# Side-chain swaps in a minibinder against a transposase

The target is a transposase, or possibly one domain of it.

Target sequence: MLVNWSAPQHVYIVCGKTDLRKGIDGLAMVIAENYGLELDNDSLFLFCGNRNDRFKGLYWDGEGFILLYKRFENSGLRWPRHREDAVALTKSQIKALLEGISPLPQKRIRPAIKGPGY

Starting binder: GLSVADIVREVRKKYPGARLKVRSFRDADGDKVVRVRVFRDGKFIMDILYFFDDDGDPLPIKFLSKRQ

Structure prediction before any mutation:
């Protein structure tokens, strides 16, 4: 079943390496114990492990968890390992990460030329 | 928009009694980044990074880091 949902209201990128063998309960424990964060509705937490070609997302919709696991077949991620790495990201790199986690491609339609010269 | 005061208020709701150190930087594009450094009982807990677009509006993404 394909789920069609909008971008999450809260997105957290967890810098550093996380053990991606963890499932829902393990990743929820990382959020709660390591960061002391309570889960707001519509929140997505993103984790990367030792390999840069994949990530897991733990999404809380207010009723349940969705565990996302994406593997890039021909590319990799530039995942921040430390605070300095996150500040070094460009807006283009952050936007590309957000688009990569969206279930639908985000396209910007260029404005049509107005007037007789369509 | 989301001011530094709004950010501090939000973080203090989640971490009552914590000491916060807030700094602003520019990212690689020259846009604002706000770092909230959270301490509890004199111990570093984490950094939270807030990013903004070129219009000064907050991005919906935050970075969490345990390493300074």
């Amino acid at each position: 079943m394909l789920v069609n949902w909008s971008a999450p209201q809260h997105v957290y990128i967890v810098c550093g390496k996380t053990d991606l063998r963890k499932g829902i309960d393990g990743l929820a424990m990382v959020i709660a114990e390591n960061y002391g964060l309570e889960l707001d509705n519509d929140s997505l937490f993103l984790f990367c492990g030792n390999r840069n070609d994949r990530f897991k997302g733990l999404y809380w919709d207010g009723e349940g968890f969705i565990l996302l696991y994406k593997r890039f077949e021909n590319s990799g991620l530039r995942w921040p390992r430390h605070r300095e790495d996150a500040v070094a990201l460009t807006k283009s790199q952050i936007k590309a990460l957000l688009e990569g986690i969206s279930p639908l491609p985000q396209k910007r339609i260029r404005p049509a030329i107005k007037g007789p010269g369509y | 928009g989301l001011s530094v005061a709004d950010i501090v208020r939000e973080v203090r709701k989640k971490y009552p009694g914590a000491r916060l150190k807030v700094r602003s930087f520019r990212d690689a594009d020259g846009d604002k980044v706000v770092r909230v450094r959270v301490f509890r009982d004199g111990k570093f807990i984490m950094d939270i990074l807030y990013f903004f677009d070129d219009d000064g509006d907050p991005l919906p993404i935050k970075f969490l880091s345990k390493r300074q």

All structures and binding effects described here come from computation, and none has been measured in the laboratory.

## 1. Lys62Tyr

Lys62Tyr is predicted to bind more tightly than the starting design. Binder position 62, in strand 4, forms backbone hydrogen bonds with target Val11 and Ile13. Lysine also touches target Tyr12, whereas tyrosine keeps these interactions and extends to His10 and Val11. Its broad ring probably covers this target strand better. The mutant becomes the parent, the best design so far and the basis for further swaps.

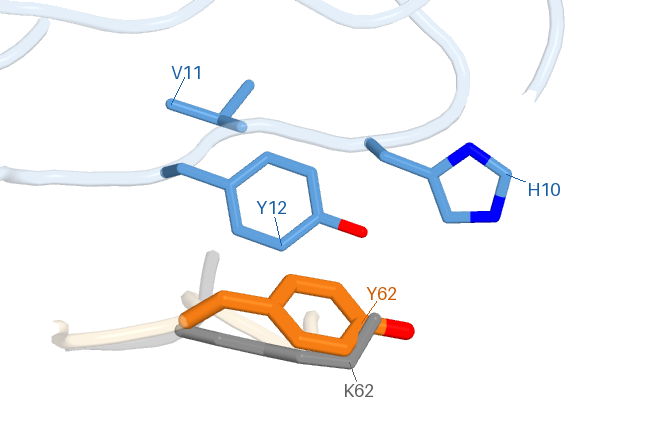
Lys62Tyr beside target His10, Val11 and Tyr12, with the old side chain gray, the new one orange and target residues blue. In every panel, a dashed line is a polar contact in that particular model; only those that persist from model to model count as bonds in the text.

## 2. Asp27Ser/Phe44Leu/Leu49Phe

The calculation disfavors Asp27Ser/Phe44Leu/Leu49Phe. In binder strand 1, Asp27 rests against target Thr90 and hydrogen-bonds to the Lys91 backbone, while serine only grazes Leu89 and Thr90. In strand 3, Leu44 preserves the contact with target Arg83, and Phe49 reaches Val87 as well as Ala86. The lost hydrogen bond may outweigh the added packing, but the effects cannot be separated. The parent is retained.

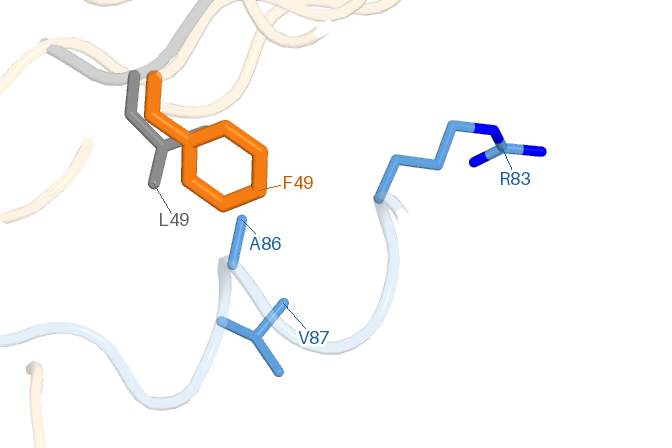
Leu49Phe with target Arg83, Ala86 and Val87.

## 3. Leu64Pro

Leu64Pro outperforms the parent in silico. In the binder loop after strand 4, leucine contacts target Tyr12, Val14, Tyr35, Leu37 and Phe45 and makes backbone hydrogen bonds with Ile13 and Cys15. Proline, which has no amide hydrogen to donate, keeps only the packing against Tyr35 and Leu37. Elsewhere, binder Met46 now meets target Tyr12. The thinner contacts at position 64 do not explain the gain, although proline may stiffen the loop in a useful shape. This mutant is the new parent.

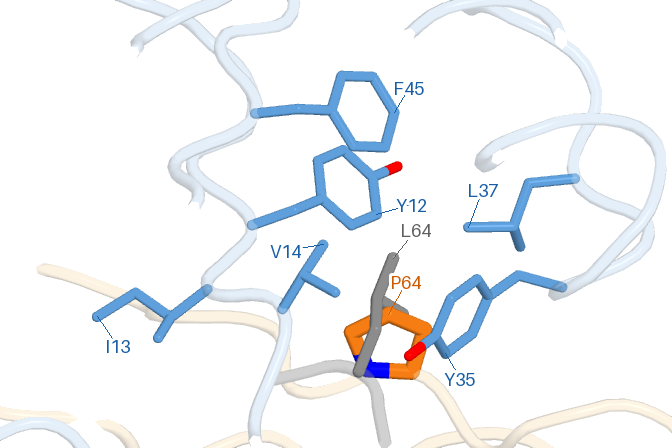
Leu64Pro among target Tyr12, Ile13, Val14, Tyr35, Leu37 and Phe45.

## 4. Asp47Leu

With Asp47Leu, computed binding goes down sharply. Asp47, in binder strand 3, forms a salt bridge with target Arg83, which leucine cannot do. The binder adopts a different pose, with Leu47 against target Trp60 and Phe65. This suggests that the charge pair helps fix the binder's orientation. Asp47 is kept.

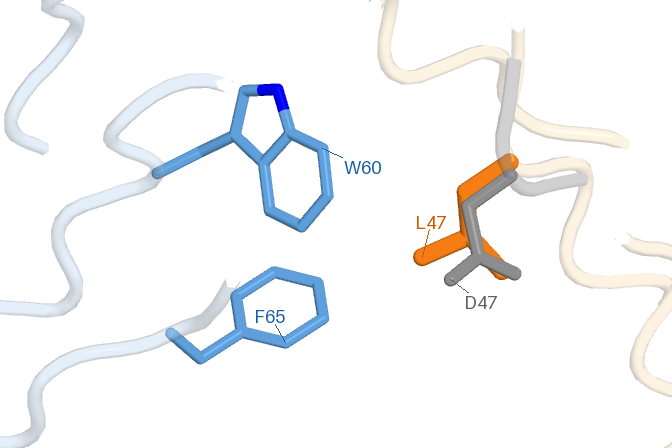
Asp47Leu with target Trp60 and Phe65, the parent superimposed on the mutant's pose.

## 5. Lys14Ser/Phe51Ser/Leu59Val

Lys14Ser/Phe51Ser/Leu59Val is predicted to bind much more weakly, and no reliable complex emerges. In the parent, Lys14 of helix 1 hydrogen-bonds to target His10 and pairs with Asp40. Phe51 of strand 3 lies against target Leu89, Thr90, Lys91 and Ile94, and Leu59 of strand 4 touches Leu98. Every swap shortens a side chain, so losses of both charge pairing and hydrophobic packing could contribute. None is carried forward.

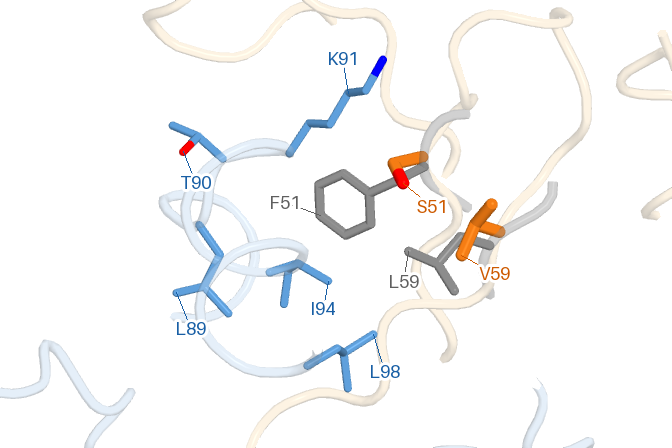
Phe51Ser and Leu59Val on the parent's pose, with target Leu89, Thr90, Lys91, Ile94 and Leu98.

## 6. Lys66Ile

Lys66Ile underperforms the parent in silico. Both side chains touch target Tyr35 from the binder's C-terminal loop, so the added hydrophobicity brings no new partner. Farther away, binder Lys14 loses its hydrogen bond to target His10, and binder Phe25 leaves target Val87. The cost may come from this small rearrangement, since the local contact does not account for it. Lysine stays.

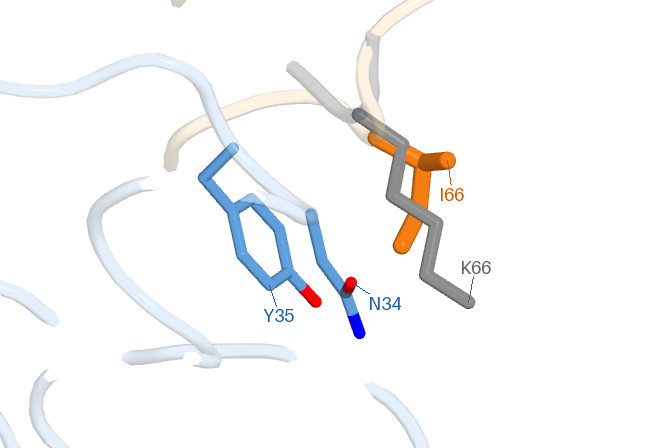
Lys66Ile next to target Asn34 and Tyr35.

## 7. Arg23Ala/Met46Arg/Pro60Met

Arg23Ala/Met46Arg/Pro60Met is strongly disfavored by the calculation, which cannot place it with confidence. Binder Arg23 in strand 1 and Pro60 in strand 4 only brush target Val87 and Val11, respectively. Met46, in strand 3, sits against target Tyr12. Putting a charge at that packed position is one plausible cause, and removing the proline could also alter the strand, but neither swap is tested alone. The parent stands.

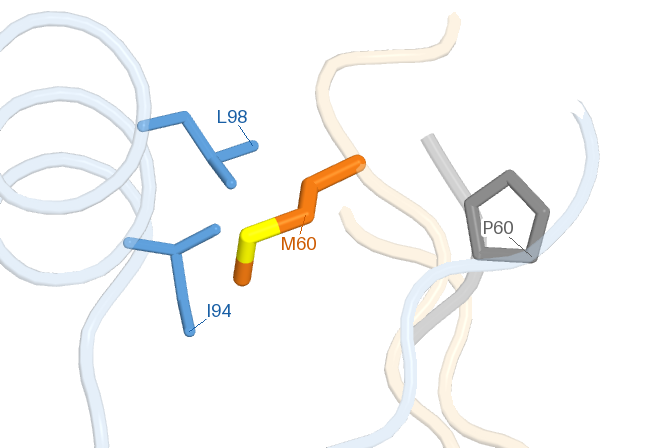
Pro60Met on the parent's pose, near target Ile94 and Leu98.

## 8. Phe51Ile

Computed binding falls steeply with Phe51Ile, and the model finds no dependable binding mode. The parent's ring spans target Leu89, Thr90, Lys91 and Ile94. Isoleucine is also hydrophobic, but it is smaller and branches near the backbone, so this patch appears to need the reach or flat shape of phenylalanine. That reading also fits the earlier mutant containing Phe51Ser. Phe51 is retained.

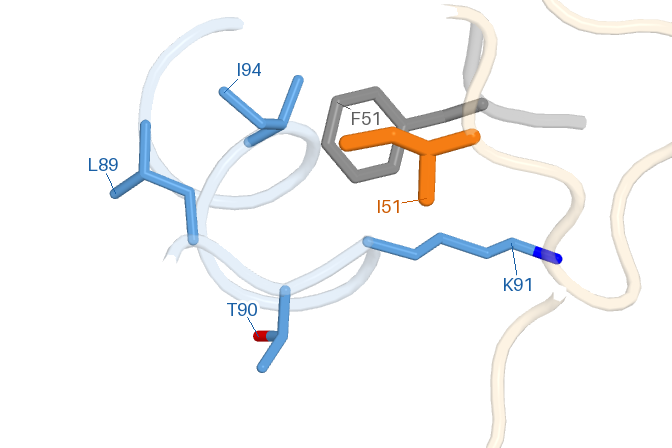
Phe51Ile on the parent's pose, with target Leu89, Thr90, Lys91 and Ile94.

## 9. Lys14Asp/Arg35Val/Phe52Lys

Lys14Asp/Arg35Val/Phe52Lys underperforms by a wide margin in silico, with no trustworthy pose. Aspartate at binder position 14 would face target Asp40 with a like charge where lysine made a salt bridge. Arg35, in binder strand 2, touches target Val87 but lies near the similarly charged Arg83, so its removal could help or hurt. Binder Phe52, in strand 3, hydrogen-bonds through its backbone to target Lys91, and a lysine here would bring positive charges together. No single swap can be blamed, and all are dropped.

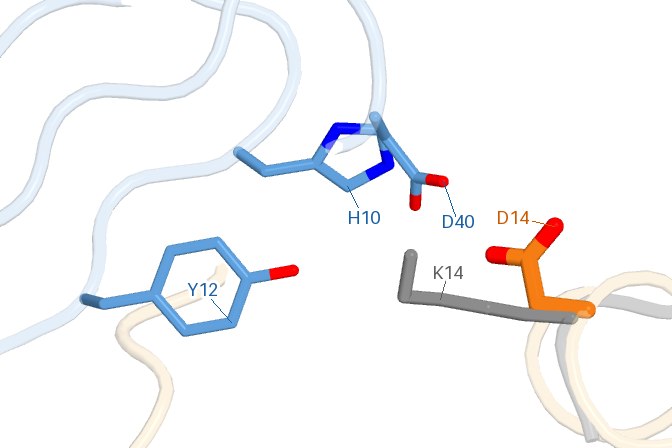
Lys14Asp on the parent's pose, with target His10, Tyr12 and Asp40.

## 10. Ala28Val/Asp54Pro/Phe63Gln

Ala28Val/Asp54Pro/Phe63Gln is predicted to bind far more weakly and has no well-defined placement. In the parent's loops, Ala28 lightly touches target Thr90, and Asp54 forms a salt bridge with target Lys91 that proline cannot make. Phe63, in strand 4, nestles among target Ile13, Cys15, Ala86 and Leu89. Polar glutamine seems a poor match for that nonpolar surface, although its contribution is not isolated. The parent is unchanged.

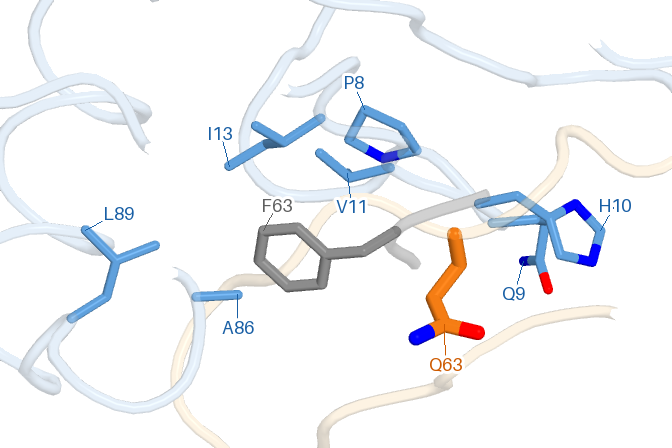
Phe63Gln on the parent's pose, with target residues including Val11, Ile13, Ala86 and Leu89.

## 11. Tyr62Leu

Tyr62Leu is disfavored by the calculation. Leucine preserves the backbone hydrogen bonds to target Val11 and Ile13 and the contact with Tyr12, but it gives up tyrosine's packing against His10 and Val11. Its footprint matches that of the original lysine, supporting the inference that tyrosine's wider coverage matters. Tyr62 stays.

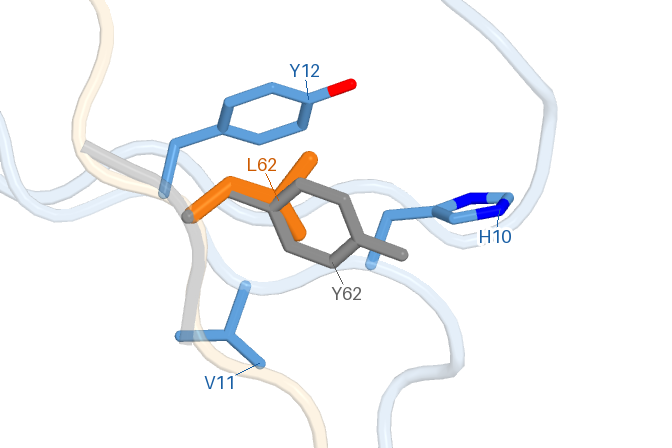
Tyr62Leu beside target His10, Val11 and Tyr12.

## 12. Tyr62Arg

For Tyr62Arg, computed binding drops heavily, and the pose becomes uncertain. A flexible, charged side chain replaces the ring that covers target His10, Val11 and Tyr12. Charge alone is an incomplete explanation, because the starting design held a pose with lysine here. The swap is discarded.

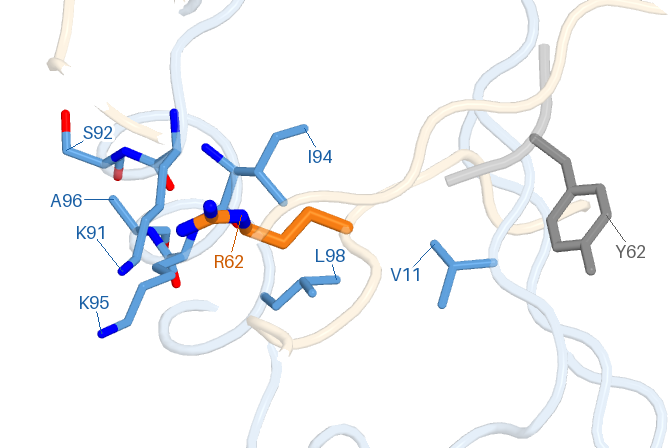
Tyr62Arg on the parent's pose, with target residues including Val11, Lys91, Ile94 and Leu98.

## 13. Asp47Tyr

The calculation strongly disfavors Asp47Tyr and yields no convincing complex. Tyrosine can in principle stack against arginine, but it cannot reproduce the salt bridge from binder Asp47 to target Arg83. Together with Asp47Leu, this points to a need for negative charge, small size or both. The parent keeps its aspartate.

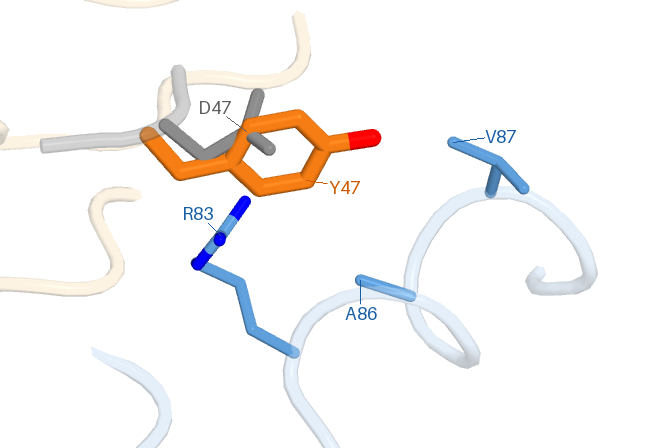
Asp47Tyr on the parent's pose, with target Arg83, Ala86 and Val87.

## 14. Tyr62His

Tyr62His is predicted to bind much more weakly, and its position on the target is unresolved. Histidine is aromatic, but smaller and more polar than tyrosine, and may cover target His10, Val11 and Tyr12 less well. A ring alone is evidently insufficient in the model, though the contacts do not explain why histidine fares worse than leucine. Tyrosine is retained.

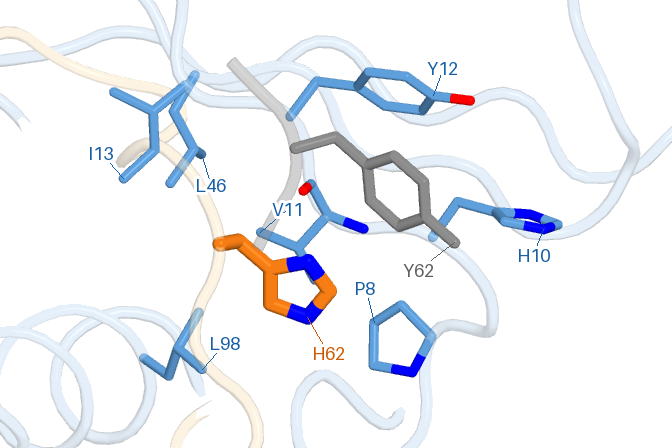
Tyr62His on the parent's pose, with target residues including His10, Val11, Tyr12 and Ile13.

## 15. Leu49Ala

Leu49Ala greatly underperforms the parent in silico. Leucine reaches from binder strand 3 to target Ala86, whereas alanine makes no lasting contact. The pose shifts, separating binder Phe25 from target Val87 and breaking the hydrogen bond from binder Lys14 to target His10. Leucine probably fills space that helps seat the binder's sheet against this target helix, and it is kept.

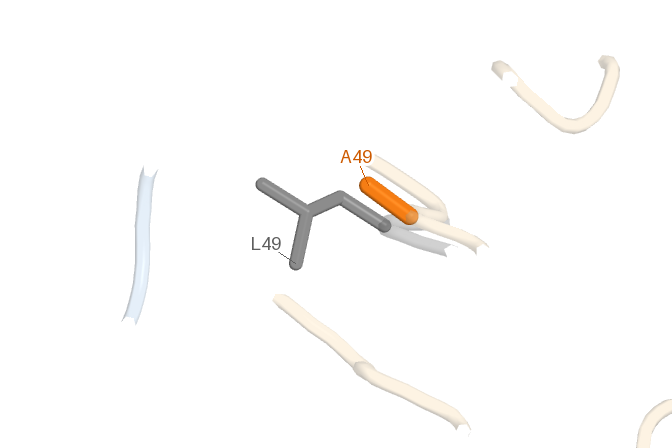
Leu49Ala with the parent superimposed on the mutant's pose.

## 16. Lys14Arg/Pro58Ala/Ser65Gln

With Lys14Arg/Pro58Ala/Ser65Gln, computed binding goes up. Binder Arg14 keeps lysine's interactions with target His10 and Asp40 and adds a hydrogen bond to Tyr12. In the C-terminal loop, Ser65 only skims target Tyr35, while the longer Gln65 hydrogen-bonds to target Arg83. Binder position 58, in strand 4, has no persistent contact before or after. Target Lys91 gains a salt bridge with binder Asp31 but loses its bonds to binder Phe52 and Asp54. The new hydrogen bonds plausibly explain the gain, though no swap can be credited individually. All are kept.

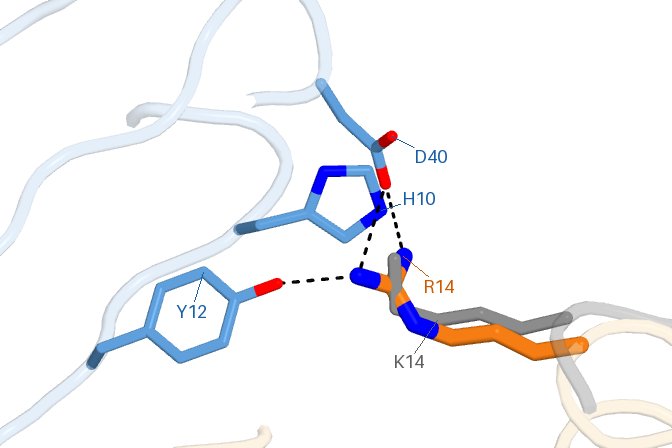
Lys14Arg with target His10, Tyr12 and Asp40.

## Final design

The best design overall is Lys14Arg/Pro58Ala/Lys62Tyr/Leu64Pro/Ser65Gln. It is predicted to bind far more tightly than the starting design, and its interface is modelled with confidence.

Final binder: GLSVADIVREVRKRYPGARLKVRSFRDADGDKVVRVRVFRDGKFIMDILYFFDDDGDALPIYFPQKRQ

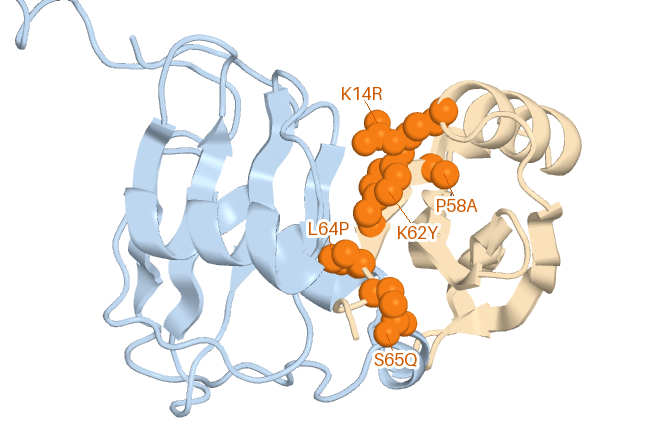
The final complex, with the target pale blue, the binder pale orange and side chains that differ from the start as orange spheres.

## What the target wants from a binder

The predictions favor a binder strand that pairs with the backbone of target Val11 and Ile13, with tyrosine at binder position 62 covering target His10 to Tyr12 and proline at 64 against target Tyr35 and Leu37. They also favor substantial hydrophobic side chains: binder Phe51 against target Leu89 to Lys91 and Ile94, and binder Leu49 against target Ala86. Binder Phe63 fills the surface between target Ile13 and Leu89, though it was changed only in combination.

Among polar contacts, the clearest computed preference is for binder Asp47 opposite target Arg83. Mutants with several swaps give less direct support for a positive side chain at binder position 14 near target Asp40, and for hydrogen bonds from binder Asp27 to the target Lys91 backbone and from binder Gln65 to target Arg83.

The predictions argue against shrinking binder residues 49 or 51, putting a larger neutral residue at 47, replacing Tyr62 with lysine, leucine, arginine or histidine, and substituting isoleucine at 66.